Designing a nanobody against a phage glutaredoxin

A cysteine sits at one edge of this binding site, the first in the Cys-x-x-Cys motif typical of glutaredoxins. The target is GrxC, a glutaredoxin-family protein from an uncultured Caudovirales phage, and the binder is a nanobody (VHH) of 121 residues. All structures and binding effects described here are predicted by computation, and none has been measured.

Target sequence: MTYTIYGRSGCQPCQQAKALLESKGEEFKYMDVLDLPKEELGDFLSKGFKTVPQIFWEETHIGGLDALKQRINKEI

Starting binder: QVQLVESGGGLVQAGGSLRLSCAASGFTLSDKYVHWYRQAPGKEREWVAAILVIYGITHYADSVKGRFTISRDNAKNTVYLQMNSLKPEDTAVYYCNVGEPLPPPGSPEYWGQGTQVTVSS

Predicted starting complex, target first:
């Protein structure tokens, strides 16, 4: 069971999301959205995502950095 | 100097067509994410369509699918919105919006001044 962070270079909230998961010992994948295959990027955009980071738990969309912080704080 | 200029608006009868243009100067659209929005008087601004210009990936709001087509001409540094089968409900000021693709929240974006589209019954 793992998180996935969709981010991009130059994204401070993306780095903060990485750091938060690392500090909690959570396993995650980091995907740069600009490196995604065209079809996968198109599918990502079709869901209405306009910003990074976008964070998933397995297949479930959690949201961005603030949503991740709220999720992690609840699990304390 | 960075500018976005919308053009092509006007008065048209229901069932008619218009093509809007969003021309950029001072920067290149080819690596940008371009949106069209519209706002009718007294209503919230509504998203209409988008194109990720580098790949030509397009998306549409359900209310315009099959009637509107977004396209690009990189040589002219311009994005178009072809509007067919126009309805009175399409009456609004149409805005072009340009930003980086999938930026962090609060990243800079640019808006045009808008172009009026009026569809009479």
């Amino acid at each position: 069971m793992t998180y996935t962070i969709y981010g991009r270079s130059g994204c401070q909230p993306c780095q903060q999301a990485k750091a938060l998961l690392e500090s909690k010992g959570e396993e995650f994948k980091y995907m740069d959205v600009l490196d995604l295959p065209k079809e996968e990027l198109g599918d990502f955009l079709s869901k209405g995502f306009k910003t990074v980071p976008q964070i998933f738990w397995e297949e479930t969309h959690i949201g961005g950095l603030d949503a991740l912080k709220q999720r992690i704080n609840k699990e304390i | 100097q960075v500018q976005l200029v919308e053009s092509g608006g006007g008065l048209v009868q229901a069932g008619g067509s218009l093509r809007l243009s969003c021309a950029a100067s001072g920067f290149t659209l080819s690596d940008k994410y371009v949106h069209w929005y519209r706002q009718a008087p007294g209503k919230e601004r509504e998203w209409v369509a988008a194109i990720l210009v580098i790949y030509g990936i397009t998306h549409y709001a359900d209310s315009v699918k099959g009637r509107f087509t977004i396209s690009r001409d990189n040589a002219k540094n311009t994005v178009y919105l072809q509007m067919n089968s126009l309805k009175p409900e399409d009456t609004a000021v149409y805005y072009c919006n340009v930003g980086e693709p999938l930026p962090p929240p609060g990243s800079p974006e640019y808006w045009g001044q808008g172009t009026q589209v009026t569809v009479s019954s």

Residues are numbered sequentially along each chain, without an antibody numbering scheme. The site combines a helical surface, including target Val33, Leu34, Lys38, Leu41, Phe44, Leu45 and Ser46, with loops carrying target Arg8, Cys11 and the stretch from Gly48 to Val52. Every edit is made in the binder, and each trial modifies the best design so far and is compared with it.

Trial 1. Problem: In CDR3, Leu102 nestles among target Val33, Phe44, Leu45, Phe49, Lys50 and Thr51, while Pro103 makes a backbone-to-backbone hydrogen bond with target Val52. What happens to binding with Leu102Tyr/Pro103Trp? Solution: Binding probably deteriorates, so the starting design stays. The variant cannot be placed reliably on the target. Two large rings side by side may crowd the loop, though neither edit can be blamed alone.

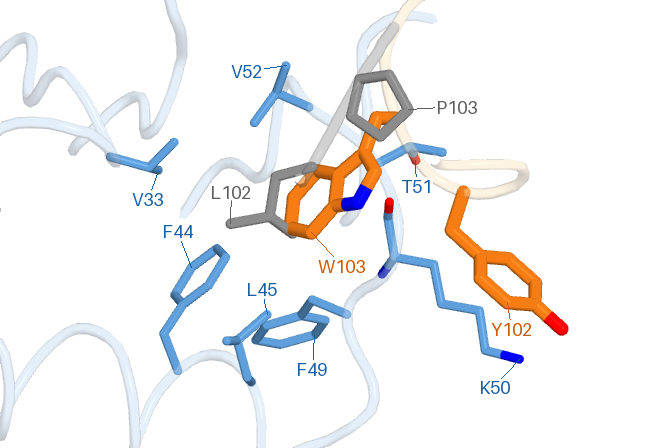
Leu102Tyr/Pro103Trp is laid onto the earlier design's pose near target Phe44, Leu45 and Val52, with old side chains gray, new ones orange and target residues blue. Only one of the repeated predictions is pictured each time, with dashes for its possible hydrogen bonds; the text follows the consensus of the predictions, so the two can differ.

Trial 2. Problem: His59 in CDR2 rests against target Leu45 and Ser46. Is His59Asp expected to be affinity-enhancing or affinity-reducing? Solution: It is expected to be reducing and is dropped. No trustworthy binding arrangement emerges. A carboxylate is costly to strip of water, and this uncharged end of the helix may offer little in return.

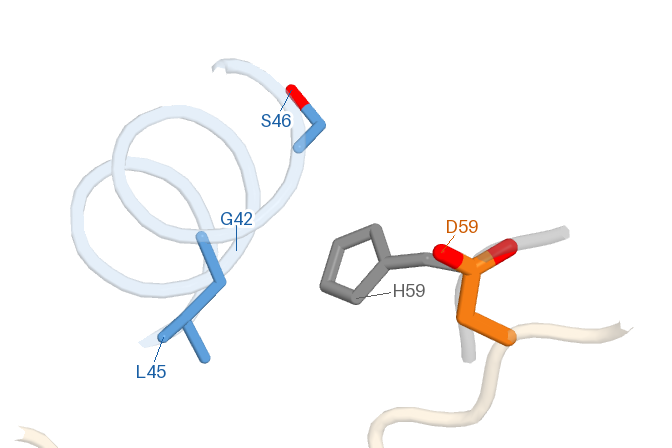
His59Asp is shown with target Gly42, Leu45 and Ser46.

Trial 3. Problem: Tyr55 in CDR2 touches target Lys38 and Leu41 and has a backbone hydrogen bond to that lysine. Could Tyr55Gly cost the binder some of its grip? Solution: Yes, the predicted grip loosens, and tyrosine stays. The variant's position on the target is uncertain. Glycine removes the ring that covers the helix and may also slacken the loop.

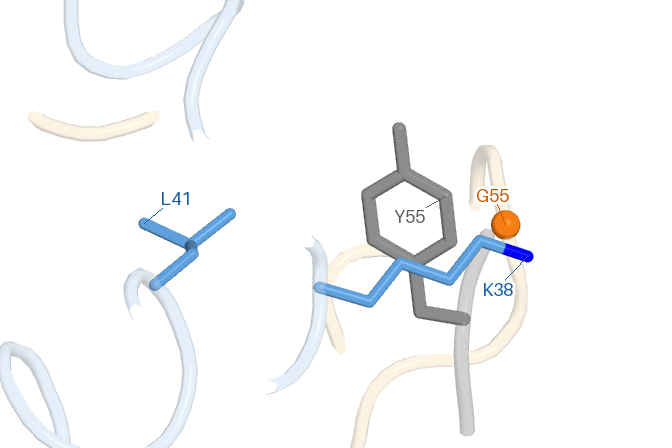
Tyr55Gly is shown with target Lys38 and Leu41.

Trial 4. Problem: Leu102 reaches from CDR3 into the largely hydrophobic patch around target Val33, Phe44 and Leu45. What is the expected affinity change for Leu102Gly? Solution: A decrease is expected, so the edit is discarded. The modelled complex is unreliable, but removing the side chain plausibly leaves that patch unfilled.

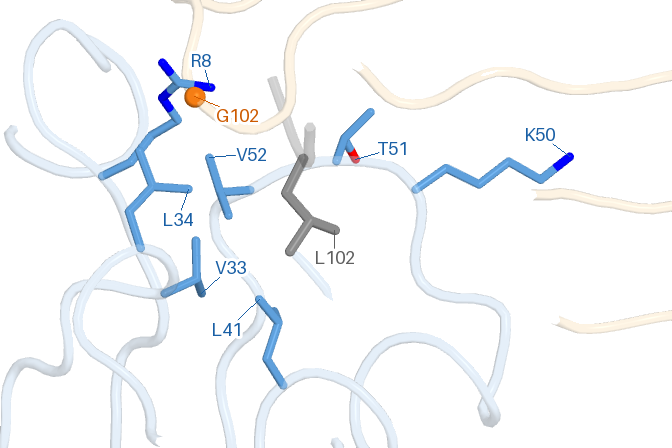
Leu102Gly is laid onto the earlier design's pose near target Val33, Leu34 and Leu41.

Trial 5. Problem: Tyr33 in CDR1 leans on target Leu45. Where does Tyr33Trp stand relative to the best design so far? Solution: It falls behind in predicted binding and is set aside. No dependable docking is found. The larger indole may be hard to accommodate against the helix.

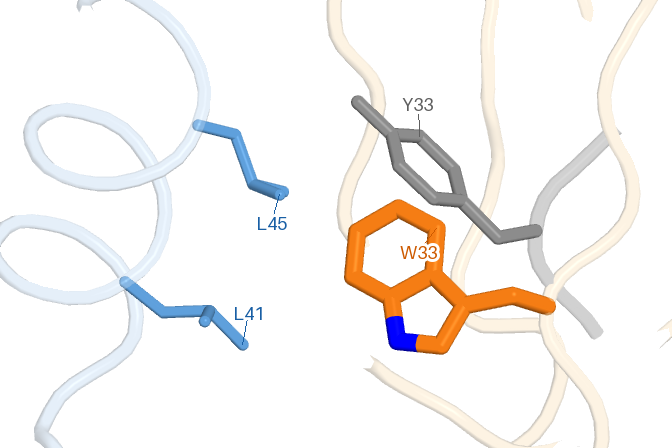
Tyr33Trp is shown with target Leu41 and Leu45.

Trial 6. Problem: Pro105 in CDR3 lies against target Thr51 and ends a run of prolines. What happens to binding with Pro105Leu? Solution: Binding probably weakens, and proline is retained. The variant has no well-defined placement. Leucine is also nonpolar but lacks proline's backbone restraint, which may help shape this loop.

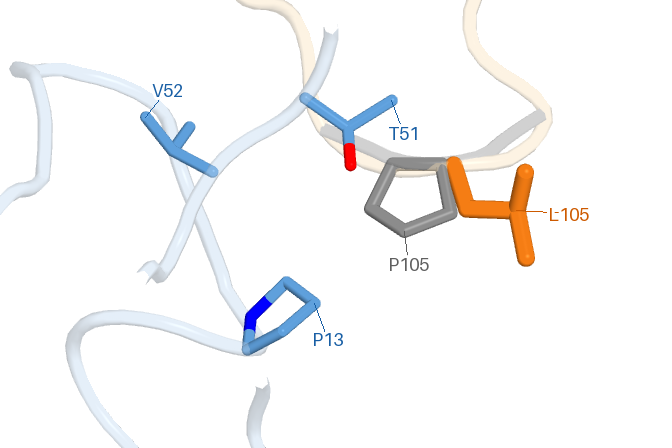
Pro105Leu is shown with target Pro13, Thr51 and Val52.

Trial 7. Problem: Tyr33 contacts target Leu45, and phenylalanine would keep its ring without the hydroxyl. Is Tyr33Phe expected to enhance or reduce affinity? Solution: It is expected to reduce affinity and is not kept. The binding geometry becomes uncertain, and the original contact does not explain why so small a change matters.

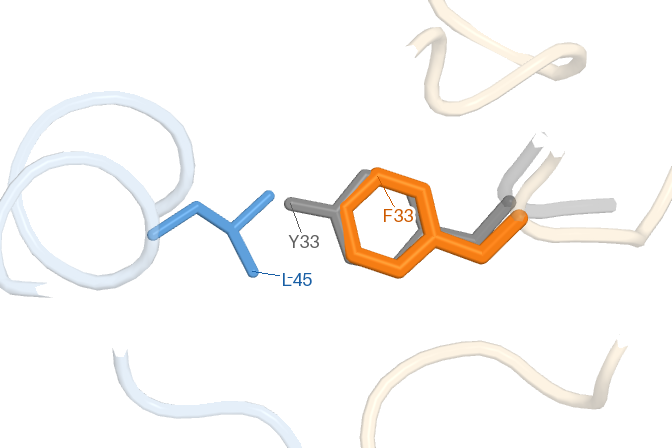
Tyr33Phe is shown with target Leu45.

Trial 8. Problem: Ile57 in CDR2 touches target Lys38 and Gly42, and Glu100 in CDR3 forms a salt bridge with target Arg8. Could Ile57Leu/Glu100Tyr cost the binder some grip? Solution: Yes, the grip is predicted to loosen, and both edits are dropped. The complex cannot be modelled with confidence. Losing the charge pair is a possible cause, but so is the altered branching at position 57.

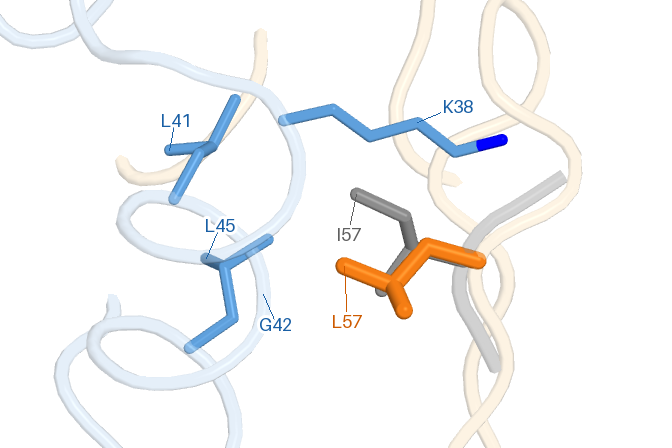
Ile57Leu is laid onto the earlier design's pose beside target Lys38, Leu41, Gly42 and Leu45.

Trial 9. Problem: His59 meets target Leu45 and Ser46, while the backbone of Pro103 pairs with that of target Val52. What affinity change is expected for His59Tyr/Pro103Val? Solution: A decrease is predicted, leaving the starting design in place. The variant finds no convincing fit. Extra bulk at position 59 or a less rigid CDR3 could be responsible.

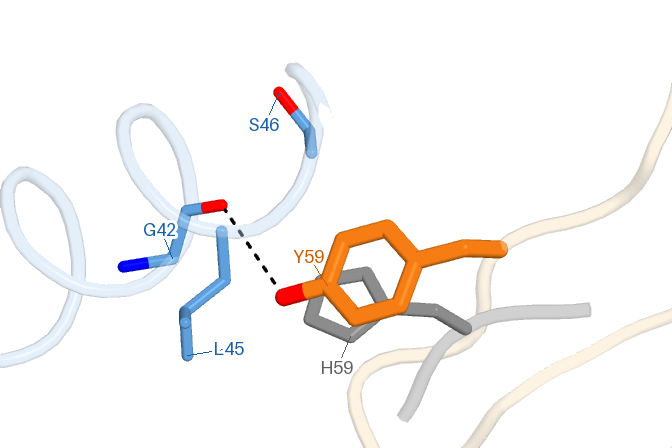
His59Tyr is shown with target Gly42, Leu45 and Ser46.

Trial 10. Problem: Pro101 in CDR3 hydrogen-bonds through its backbone to target Arg8. Where does Pro101Asp stand against the best design so far? Solution: It ranks behind in predicted binding and is discarded. Its placement is too doubtful to show whether aspartate reaches the arginine. Any attraction may be outweighed by the loss of proline's stiffness.

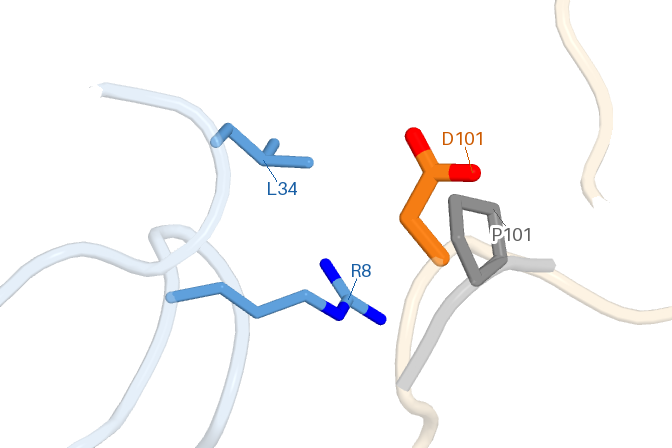
Pro101Asp is shown with target Arg8 and Leu34.

Trial 11. Problem: Pro103 bonds to the backbone of target Val52, and Pro105 touches target Thr51. What happens to binding with Pro103Phe/Pro105Leu? Solution: Binding probably deteriorates, and both prolines stay. No reliable complex emerges. Pro105Leu is already unfavorable alone, so this trial says little about phenylalanine at position 103.

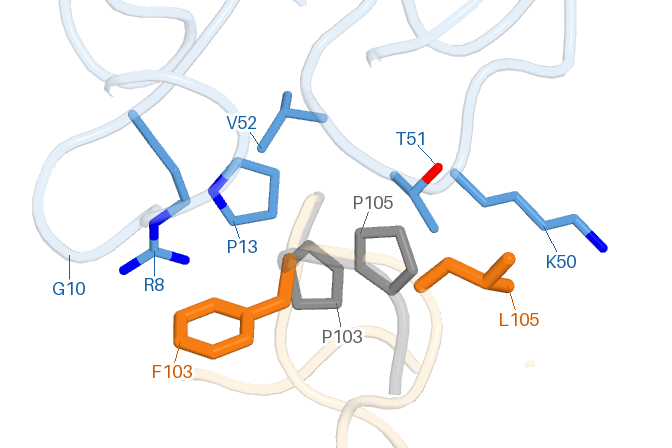
Pro103Phe/Pro105Leu is shown with target Arg8, Pro13, Thr51 and Val52.

Trial 12. Problem: Tyr55 covers target Lys38 and Leu41, with a backbone hydrogen bond to the lysine. Is Tyr55Ile expected to be enhancing or reducing? Solution: It is expected to reduce affinity and is not adopted. The binder's orientation is left unresolved. Taken with the glycine result, this suggests that a broad ring suits the spot better than either a branched side chain or none.

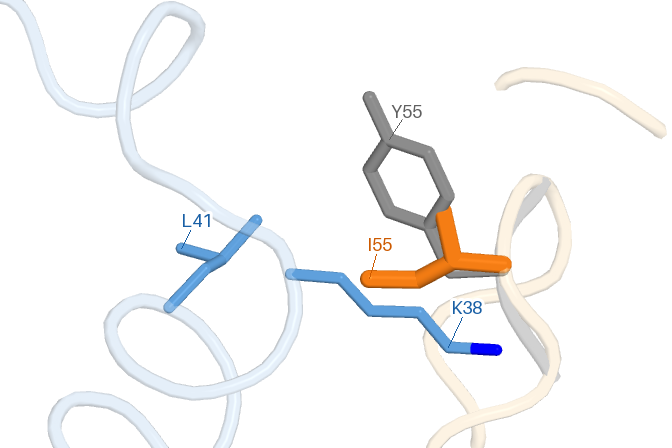
Tyr55Ile is laid onto the earlier design's pose beside target Lys38 and Leu41.

Trial 13. Problem: His35 in CDR1 has no lasting contact with the target, while His59 rests on target Leu45 and Ser46. Could His35Trp/His59Gly cost the binder some grip? Solution: No, the predicted grip tightens greatly, and this becomes the best design so far. Trp35 lies against target Gly48, Phe49 and Lys50, while Gly59 only grazes target Gly42, Leu45 and Ser46. Binder Tyr33 gains contact with target Lys50 and a hydrogen bond to the backbone of target Phe49, and framework Trp47 meets target Ser46. Binder Tyr55 stops resting against target Lys38 and Leu41, and Ile57 leaves target Gly42. The indole may fill a gap while glycine lets the binder settle differently, but their contributions cannot be separated.

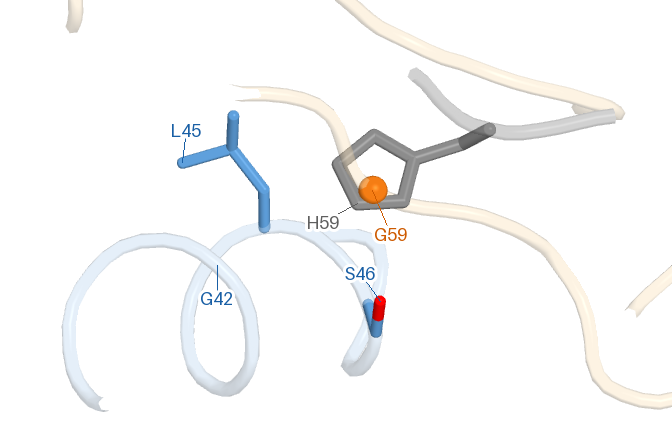
His59Gly is shown with target Gly42, Leu45 and Ser46.

Trial 14. Problem: Tyr33 now touches target Leu45 and Lys50 and hydrogen-bonds to the backbone of target Phe49. What is the expected affinity change for Tyr33Thr? Solution: An increase is expected, and the edit is carried forward. Thr33 makes no persistent contact itself. However, binder Trp35 gains target Leu45, Leu102 meets target Lys50, and Pro104 meets target Cys11. A small side chain probably gives Trp35 room, a situation that the earlier aromatic substitutions beside His35 did not test.

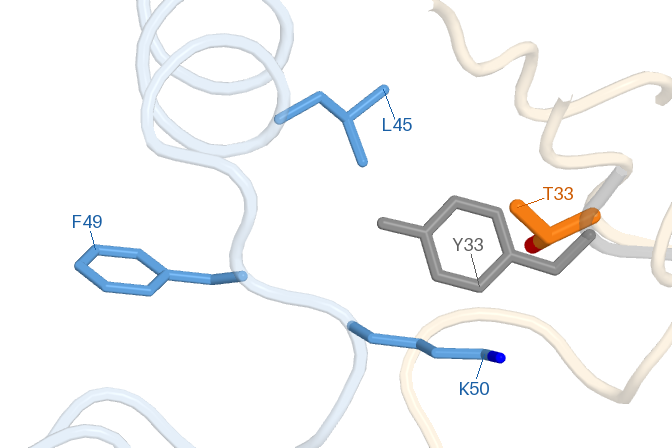
Tyr33Thr is shown with target Leu45, Phe49 and Lys50.

Trial 15. Problem: Pro101 and Pro103 make backbone hydrogen bonds to target Arg8 and Val52, respectively. Where does Pro101Phe/Pro103Gly stand relative to the best design so far? Solution: It lands far behind in predicted binding and is dropped. Both bonds survive, and Phe101 even reaches target Leu34 and Leu41. Yet framework Tyr37 loses its hydrogen bond to target Lys50, and Pro104 leaves target Cys11. Removing two prolines may loosen or shift CDR3, though neither edit is isolated.

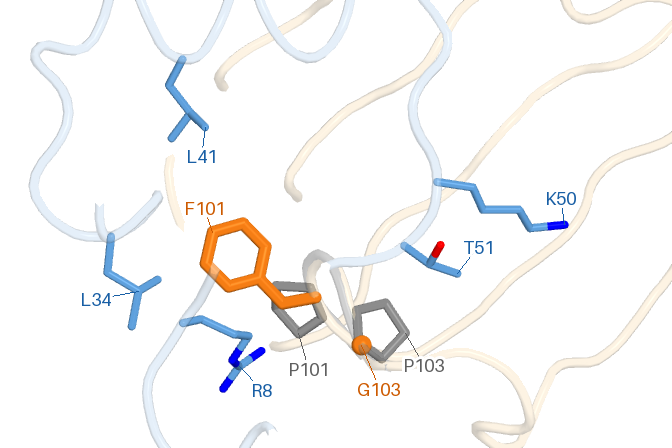
Pro101Phe/Pro103Gly is shown with target Arg8, Leu34, Leu41, Lys50 and Thr51.

Trial 16. Problem: Glu109 in CDR3 forms a salt bridge with target Lys50. What happens to binding with Glu109Gly? Solution: Binding probably deteriorates sharply, so glutamate stays. Gly109 has no stable contact, Tyr37 loses its hydrogen bond to target Lys50, and Trp35 parts from target Leu45. The carboxylate likely both offsets the lysine's charge and positions it for neighboring interactions.

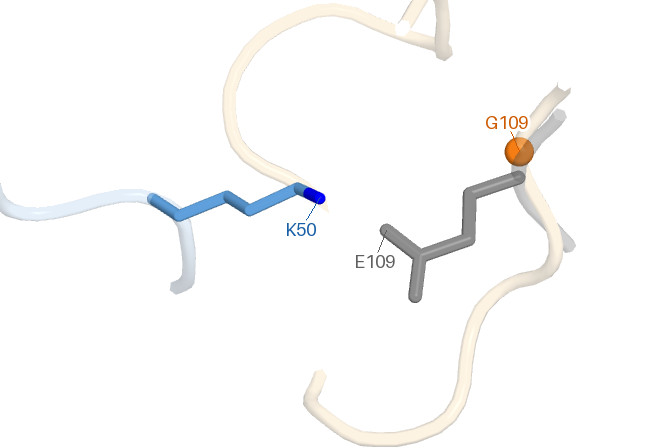
Glu109Gly is shown with target Lys50.

Trial 17. Problem: Leu102 currently touches target Val33, Phe44 and Lys50. Is Leu102Phe expected to be affinity-enhancing or affinity-reducing? Solution: It is expected to be enhancing and joins the best design so far. Phe102 contacts target Arg8, Val33, Leu34, Leu41, Phe44 and Leu45, though it gives up target Lys50, and binder Leu52 leaves target Leu45. The flat, nonpolar ring seems to fill the pocket more fully. The tyrosine in trial 1 is no clean comparison, since it adds a hydroxyl and comes with Pro103Trp in a different background.

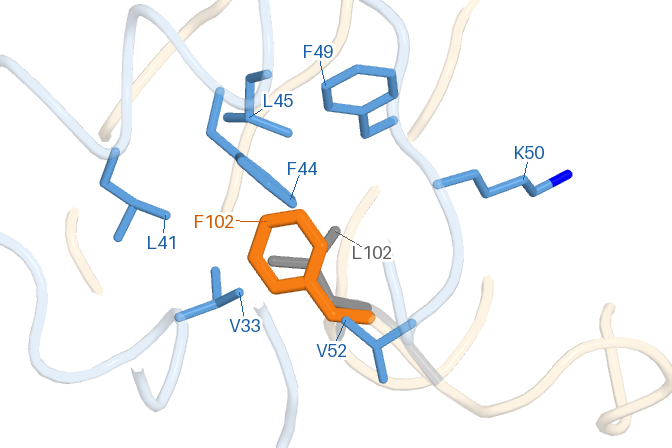
Leu102Phe is shown with target Val33, Leu41, Phe44 and Leu45.

Trial 18. Problem: Phe102 spans target Arg8, Val33, Leu34, Leu41, Phe44 and Leu45. Could Phe102Met cost the binder some grip? Solution: Yes, the modelled grip loosens, and phenylalanine remains. Met102 keeps the other contacts but misses target Leu34 and Leu41. A slender, flexible chain apparently fills this pocket less well than a ring.

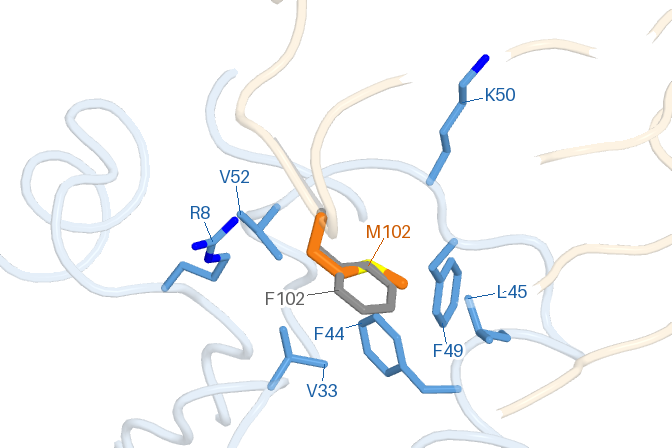
Phe102Met is shown with target Arg8, Val33, Phe44 and Leu45.

Trial 19. Problem: Ile57 lies against target Lys38 and Leu41. What is the expected affinity change for Ile57Val? Solution: None to speak of is predicted, and isoleucine is retained. Val57 touches the same target residues, which suggests that isoleucine's extra carbon adds little.

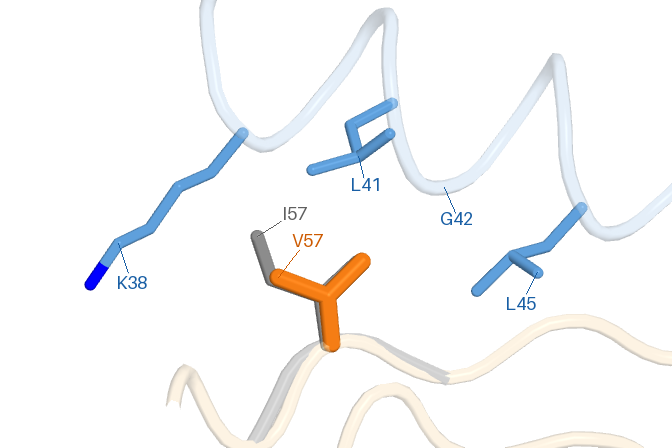
Ile57Val is shown with target Lys38, Leu41, Gly42 and Leu45.

The best design overall comes from trial 17 and carries Tyr33Thr/His35Trp/His59Gly/Leu102Phe. It is predicted to bind far better than the starting design, and its interface is modelled with confidence.

Final binder: QVQLVESGGGLVQAGGSLRLSCAASGFTLSDKTVWWYRQAPGKEREWVAAILVIYGITGYADSVKGRFTISRDNAKNTVYLQMNSLKPEDTAVYYCNVGEPFPPPGSPEYWGQGTQVTVSS

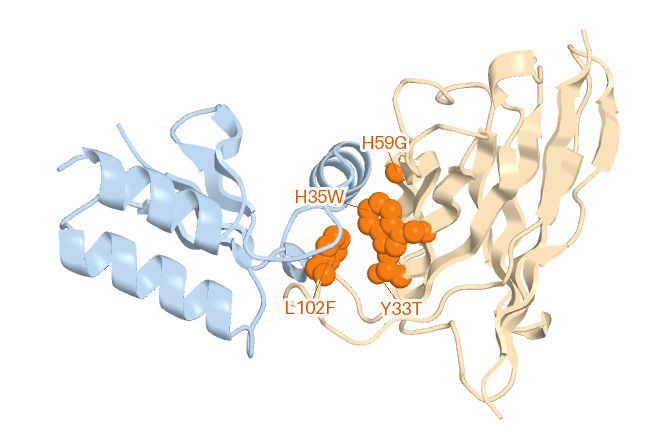
The whole final complex is shown with the target pale blue, the binder pale orange and the side chains that differ from the start as orange spheres.

The predictions favor a binder with an aromatic side chain at each of two positions. Phe102 fills the hydrophobic pocket formed by target Val33, Leu34, Leu41, Phe44 and Leu45, and Trp35 covers target Leu45 and the loop from Gly48 to Lys50. Small residues accompany them: threonine at position 33, and glycine at position 59, which is tested only together with Trp35.

Target Lys50 appears to want an acidic partner and polar support, supplied by the salt bridge from Glu109 and hydrogen bonds from Tyr37 and Asn97. The predictions also favor a proline-rich CDR3, in which Pro101 and Pro103 make backbone bonds to target Arg8 and Val52, Pro104 meets target Cys11 and Pro13, and Pro105 meets target Thr51. Along the helix, tyrosine is preferred at position 55, while isoleucine or valine serves at position 57.

The changes to avoid, on these predictions, are removing the charge at position 109, shrinking the side chain at position 102, placing aspartate at position 59, restoring tyrosine at position 33 beside Trp35, and trading away the CDR3 prolines tested here.